Side-chain swaps in a minibinder against a RelE family toxin

The target is a type II toxin-antitoxin system RelE family toxin from Nonomuraea glycinis: MTLRTIIWEPPTHEIATQMPERVRRLLLTLVADLATGPIPPKDALSDAHIPEAYEIHTSQLTVKFTIYDDEVRVLVLRSNS

The starting design is a 71-residue minibinder: SKLSKFEIDFLFPFFDDEEKKNAEKFMEKAKKFAGMSREEYNKELDKLFEDFIKEGYSPFIVFVYSALKNA

Predicted structure:
């Protein structure tokens, strides 16, 4: 099992507290999976705008993050409506 | 080695009642590591987290683990 610490770049934690509760729980589930699971494939999530960053789009949220063996860092959050 | 106000206010509203109880249990057990070096404390937190996952607790406990490790 891989264990990573989770770092919330400001102001992502404030943005997360403003999300509807359902969207926030989806976000927490996603981040928990990133903190305990495999590093995602580079070609699936890579975004050239932020070097070595991944980006996940769903119908409800967008998350940009970096992920290493010991850390996942949430860089940008946006609630999609 | 305690959670910040943000982590409590951010995390606990999204935990169901069982997840909150389990988070409190994790924090209570982690208090037994007080006084250890940072290196030993982190090693014990890793073991505690693995024990919780083996018992079938929600992976949301990883947020509590991370907050204590970053403190």
């Amino acid at each position: 099992m891989t264990l990573r610490t989770i770092i919330w770049e400001p102001p992502t934690h404030e943005i997360a507290t403003q999300m509807p509760e359902r969207v926030r729980r989806l976000l927490l589930t996603l981040v928990a999976d990133l903190a305990t699971g495999p590093i995602p494939p580079k070609d699936a999530l890579s975004d050239a705008h932020i070097p070595e960053a991944y980006e996940i789009h769903t119908s409800q949220l967008t998350v940009k993050f970096t992920i290493y063996d010991d850390e996942v860092r949430v860089l940008v959050l946006r609630s999609n409506s | 080695s305690k959670l910040s106000k943000f982590e409590i206010d951010f995390l606990f509203p999204f935990f169901d009642d069982e997840e909150k109880k389990n988070a409190e249990k994790f924090m209570e057990k982690a208090k037994k590591f007080a006084g250890m070096s940072r290196e030993e404390y982190n090693k014990e937190l890793d073991k505690l987290f693995e024990d919780f996952i083996k018992e079938g607790y929600s992976p949301f406990i990883v947020f509590v683990y991370s907050a204590l490790k970053n403190a």

The site combines the target's N-terminal segment and first strand, from Met1 to Trp8, with helical surface running from His13 to Thr36. Target Ile6, Leu28, Val31 and Ala32 form a nonpolar patch, bordered by the charged Arg25. The binder meets this surface mainly with helices 1 and 4.

All structures and binding effects described here are predicted by computation, and none is an experimental result. Each variant is compared with the parent, the best design up to that point.

Variant 1. I53S replaces a helix 3 isoleucine that rests against target Met1. The swap is expected to hurt. Serine still reaches Met1, but binder Ser66 loses its packing with target Thr5. A small polar side chain probably covers methionine less well.

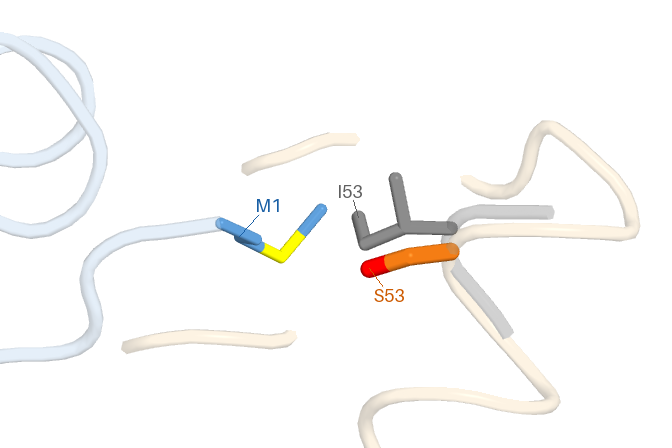
I53S beside target Met1, with the old side chain in gray, the new one in orange and the target residue in blue. The close-ups each come from a single predicted structure, whose polar contacts are dashed; the text counts only contacts that most of the models share.

Variant 2. F14L changes a helix 1 phenylalanine that touches target Glu21, Arg24 and Leu28 and hydrogen-bonds through its backbone to Arg25. The variant is superior by the score and becomes the parent. Leucine gives up only the Glu21 contact, suggesting that a smaller aliphatic group fits here more comfortably than a ring.

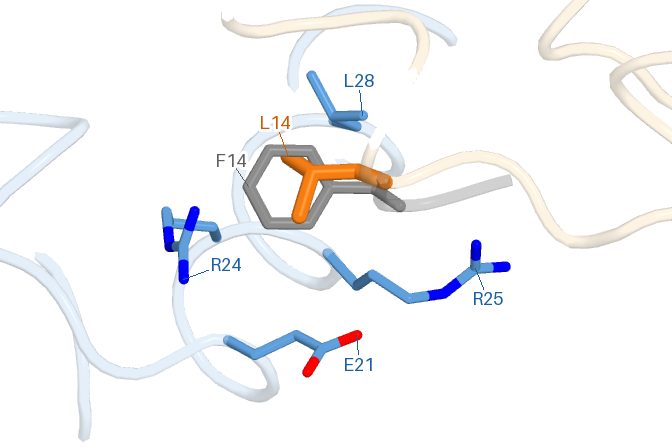
F14L among target Glu21, Arg24, Arg25 and Leu28.

Variant 3. Y65R puts arginine in place of a helix 4 tyrosine lying on target Leu3. By the score, the result is inferior. Arginine keeps that contact and adds a hydrogen bond to the backbone of target Arg4, but other binder residues lose contacts with target Met1, Thr5 and Thr36. The new bond apparently does not repay the lost packing.

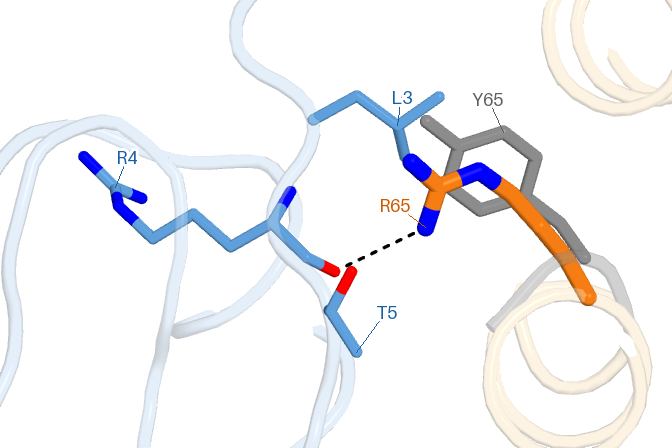
Y65R with target Leu3, Arg4 and Thr5.

Variant 4. V62T exchanges a methyl for a hydroxyl in helix 4, where valine sits against target Ala32, Ala35 and Thr36. This is expected to hurt badly. Threonine only grazes target Ile6, Ala35 and Thr36, and helix 3 contacts shift. Since the shape is nearly unchanged, the likely cost is polarity in a largely nonpolar spot.

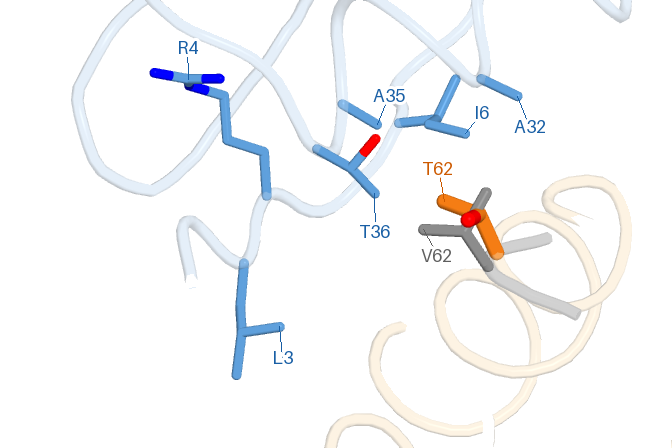
V62T with target Ile6, Ala32, Ala35 and Thr36.

Variant 5. V62I enlarges the same valine by one carbon. The variant is inferior by the score. Isoleucine keeps target Ala32 and Ala35 and reaches Leu3 and Ile6, but both it and binder Phe49 lose target Thr36. Taken with threonine, this suggests that size matters here as well as nonpolar character.

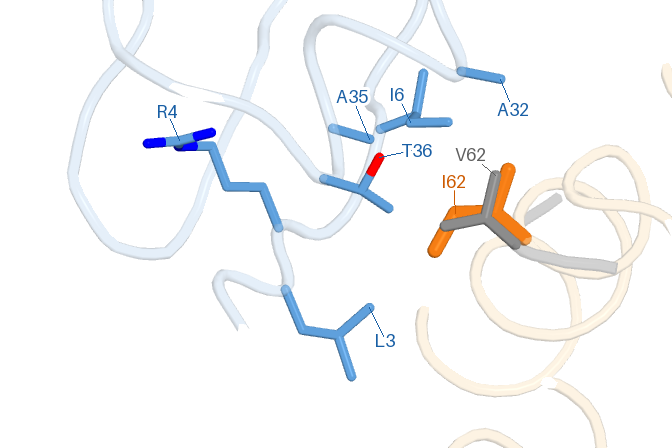
V62I with target Leu3, Ile6, Ala32, Ala35 and Thr36.

Variant 6. D16Y replaces a loop aspartate in only faint contact with target Arg25. It proves far inferior by the score, and the binder can no longer be placed reliably on the target. So light a contact does not explain this, although aspartate may shape the loop or complement the arginine's charge.

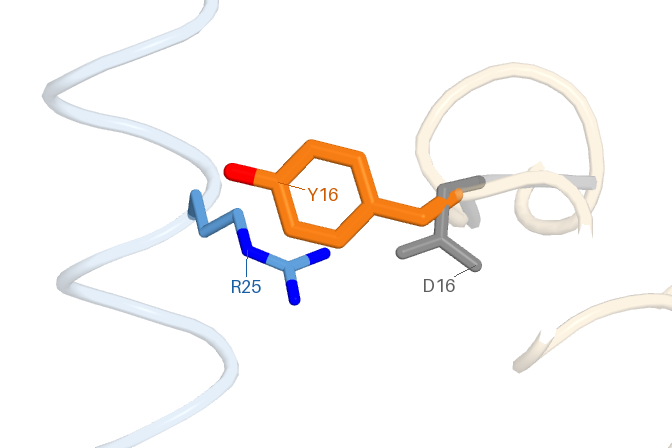
D16Y near target Arg25.

Variant 7. L14Y returns a ring to the helix 1 position where leucine meets target Arg24 and Leu28. The swap is expected to hurt greatly. Tyrosine touches target Glu21, hydrogen-bonds to Arg24 and keeps the backbone bond to Arg25, but leaves Leu28. Both phenylalanine and leucine reach Leu28, so that nonpolar contact may be worth more than an exposed hydrogen bond.

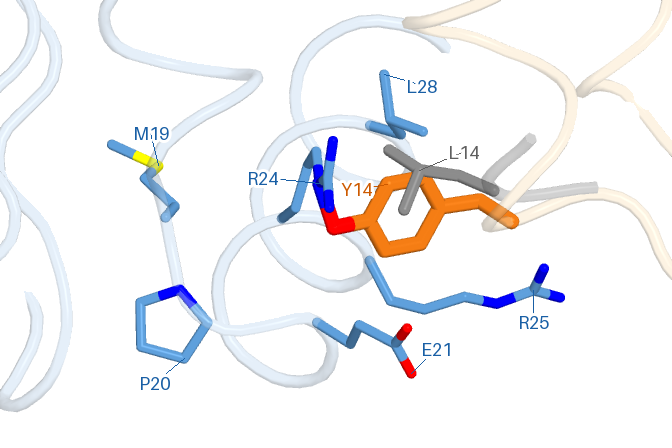
L14Y among target Glu21, Arg24, Arg25 and Leu28.

Variant 8. E19A shortens the helix 2 glutamate that forms a salt bridge with target Arg25. The outcome is far inferior by the score, with no dependable model of the complex. Alanine cannot pair with arginine, and that charge pair plausibly helps orient the binder.

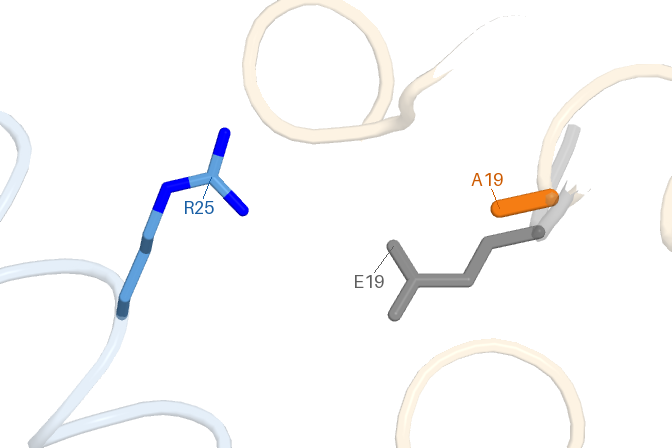
E19A opposite target Arg25.

Variant 9. L14I, F63W and K69I come together. In the parent, Leu14 meets target Arg24 and Leu28, while on helix 4 Phe63 covers the nonpolar patch and Lys69 touches target Thr5. The combination is expected to hurt severely, and its binding geometry is uncertain. Tryptophan may overfill the patch, but no swap is tested alone.

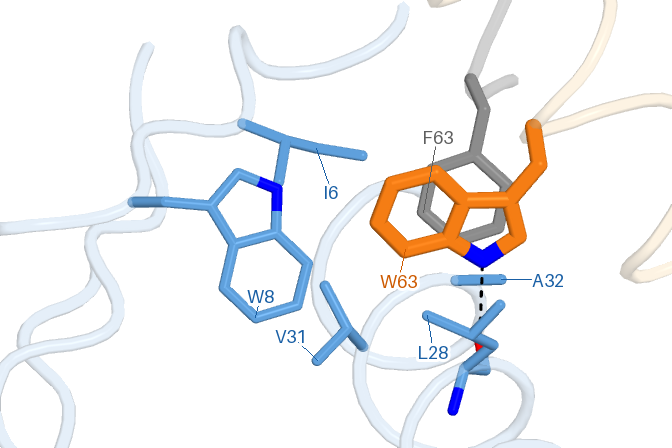
F63W with target Ile6, Trp8, Leu28, Val31 and Ala32.

Variant 10. L11A, F63M and N70Q alter a helix 1 leucine on target Leu28, the ring over the nonpolar patch, and a helix 4 asparagine bonded to the backbone of target Ile6. This variant is far inferior by the score. Glutamine preserves the hydrogen bond, but alanine scarcely reaches Leu28 and methionine retains only Leu28 from the patch. Binder Phe10 shifts its contacts, and the Glu19 salt bridge breaks. Thinner nonpolar packing is a likely cause, though the swaps cannot be separated.

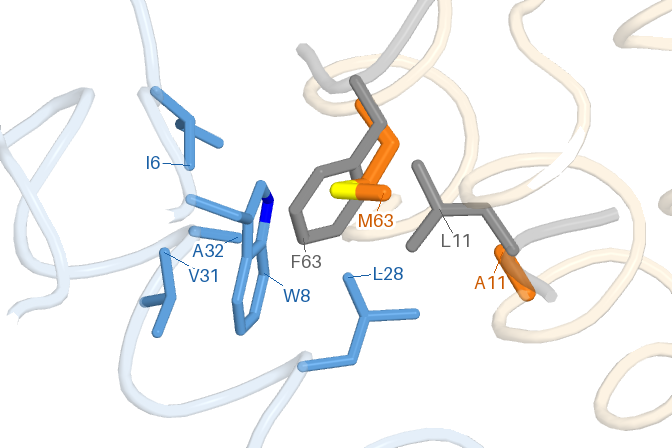
F63M and L11A with target Ile6, Trp8, Leu28, Val31 and Ala32.

Variant 11. L14A, F49I and N70K change the leucine on target Arg24 and Leu28, a helix 3 phenylalanine on target Met1, Leu3 and Thr36, and the asparagine bonded to target Ile6. Together they are expected to hurt a great deal. No trustworthy arrangement emerges, perhaps because two nonpolar side chains shrink as a hydrogen-bonding amide disappears.

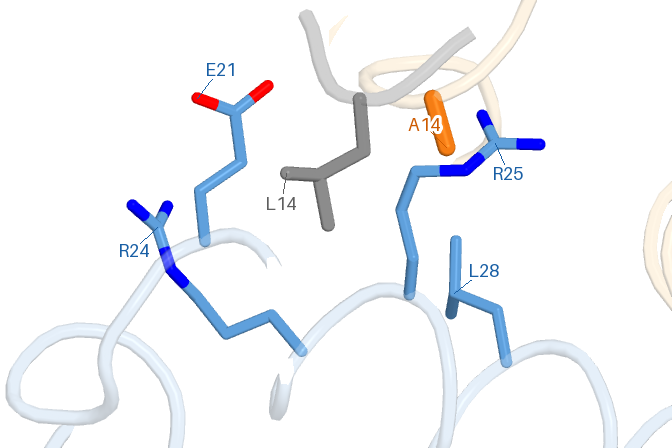
L14A, laid onto the parent's pose, with target Glu21, Arg24, Arg25 and Leu28.

Variant 12. N70I alone replaces the asparagine that hydrogen-bonds to the backbone of target Ile6. The score marks it as inferior. Isoleucine finds no lasting contact, while binder Phe49 and Lys69 lose target Thr36 and Thr5, respectively. The amide probably tethers the end of helix 4 to the strand, as a hydrocarbon side chain cannot.

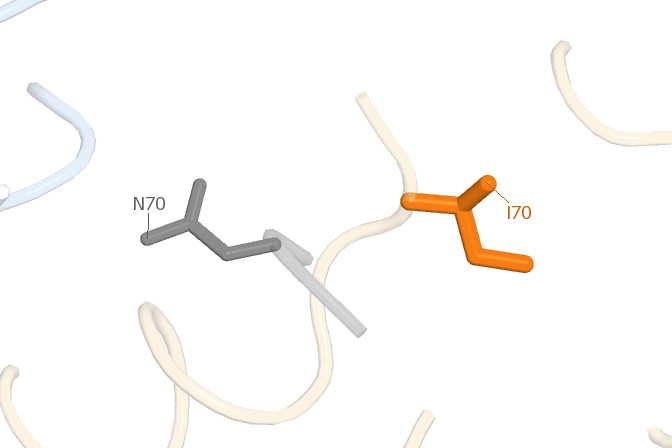
N70I, with the parent laid onto the variant's pose and no target residue near enough to draw.

Variant 13. F6K, P13K and E39K introduce three lysines. Binder Phe6, in helix 1, lies against target Trp8 and His13, whereas Pro13 in that helix and Glu39 in helix 3 have no consistent target contact. The set is expected to help greatly, and all three swaps pass into the parent. Lys6 and Lys39 make no persistent contact, but Lys13 meets target Thr17. Binder Glu7 now hydrogen-bonds to target Trp8 and His13, and binder Phe10 gains Trp8, although helix 1 sheds some packing with target Arg24 and Leu28. Removing the ring may make room for Glu7, and replacing proline may regularize the helix, but the credit belongs to the set.

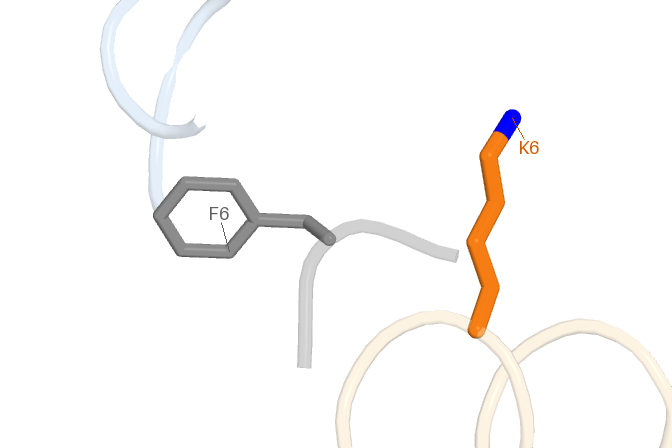
F6K, with the earlier binder laid onto the variant's pose and no target residue near enough to draw.

Variant 14. F60Y, F63Y and S66Y place three tyrosines on helix 4. Phe60 contacts target Leu28, Thr29 and Ala32, Phe63 covers the patch and target Trp8, and Ser66 hydrogen-bonds to the backbone of target Ile6. The variant is far inferior by the score, and its placement is unresolved. Buried hydroxyls, crowding at the strand, or both could be responsible.

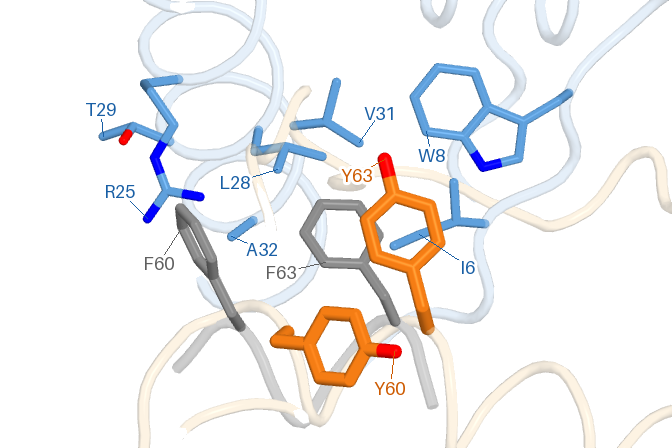
F63Y and F60Y, laid onto the parent's pose, with target Ile6, Trp8, Leu28, Thr29 and Ala32.

Variant 15. F15Y, P59A and F60M affect a loop phenylalanine on target Leu28, a helix 4 proline that brushes target Ala32, and the ring over target Leu28, Thr29 and Ala32. These swaps are expected to hurt substantially. With no reliable complex to inspect, disturbed packing around Leu28 is only a possible explanation.

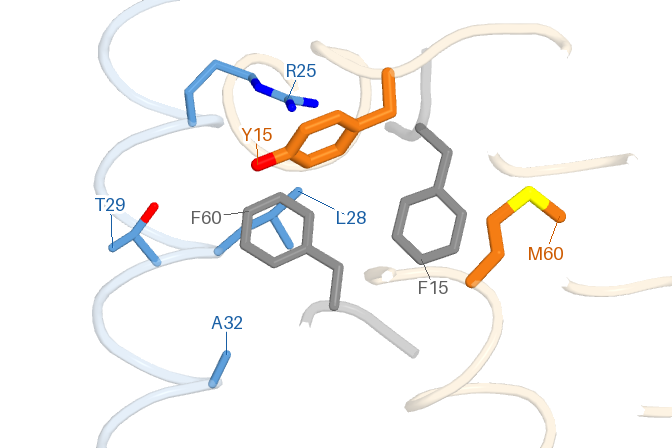
F15Y and F60M, laid onto the parent's pose, with target Arg25, Leu28, Thr29 and Ala32.

Variant 16. S66V replaces the serine that nestles against target Thr5 and Ile6 and bonds to the Ile6 backbone. By the score it is far inferior, and the binder has no well-defined position. Valine lacks the hydroxyl and adds bulk, so close approach to the strand probably requires a small hydrogen-bonding residue.

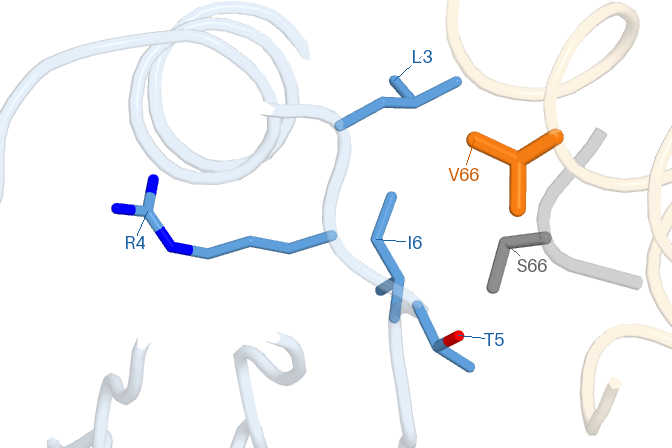
S66V alongside target Leu3, Arg4, Thr5 and Ile6.

Variant 17. P59D puts a negative charge where proline lightly touches target Ala32. The swap is expected to hurt sharply and yields no credible docked structure. The old contact explains little, but aspartate may be repelled by nearby target Asp33, or proline may shape the start of helix 4.

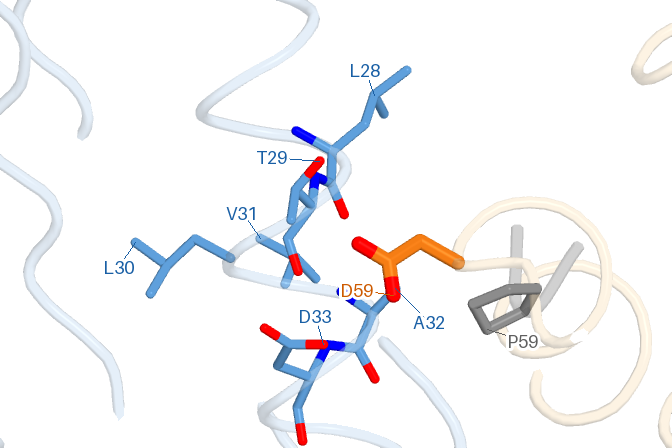
P59D, laid onto the parent's pose, with target Thr29, Ala32 and Asp33.

Variant 18. I53N substitutes an amide for the helix 3 isoleucine on target Met1. The variant is far inferior by the score. Asparagine hardly reaches Met1, binder Phe60 trades target Thr29 and Ala32 for Arg25, and binder Val62 loses target Ala35. As with serine, a polar residue here seems to unsettle the packing of helix 4.

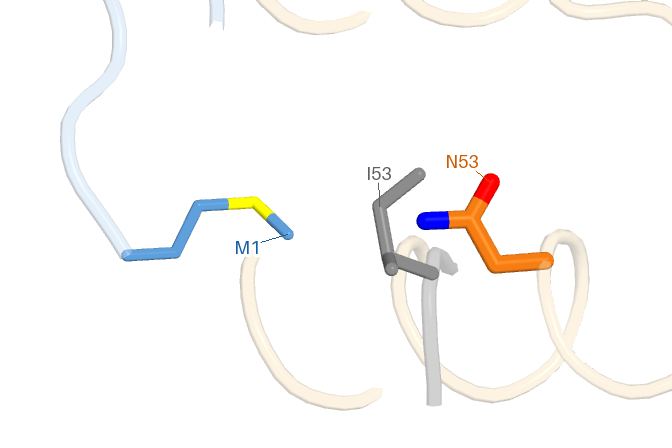
I53N beside target Met1.

The best design is variant 13, which carries F6K, P13K, F14L and E39K. It is far superior to the start by the score, and its interface is predicted with confidence. Its sequence is: SKLSKKEIDFLFKLFDDEEKKNAEKFMEKAKKFAGMSRKEYNKELDKLFEDFIKEGYSPFIVFVYSALKNA

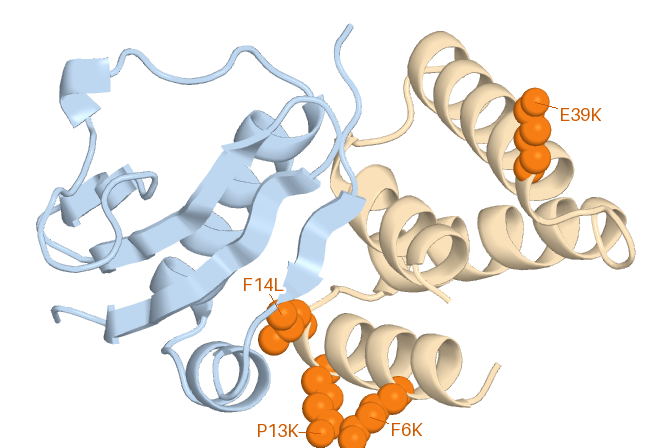
The final complex, with the target in pale blue, the binder in pale orange and side chains that differ from the start as orange spheres.

The predictions favor a nonpolar center, with binder Phe60 and Phe63 over the target's patch, Leu14 and Phe15 against target Leu28, and a compact valine at binder position 62. To either side, binder Phe10 meets target Trp8, and binder Phe49, Ile53 and Tyr65 cover target Met1 and Leu3.

Around that center they favor specific polar partners: binder Ser66 and Asn70 for the backbone of target Ile6, acidic Asp16 and Glu19 for target Arg25, and Glu7 for target Trp8 and His13. Lysines at binder positions 6, 13 and 39 are favored as a group. The swaps to avoid, by these predictions, are polar residues at 53 or 62, extra bulk at 62, tyrosine at 14, aspartate at 59, arginine at 65, and removal of the acids at 16 and 19 or the hydrogen-bonding groups at 66 and 70.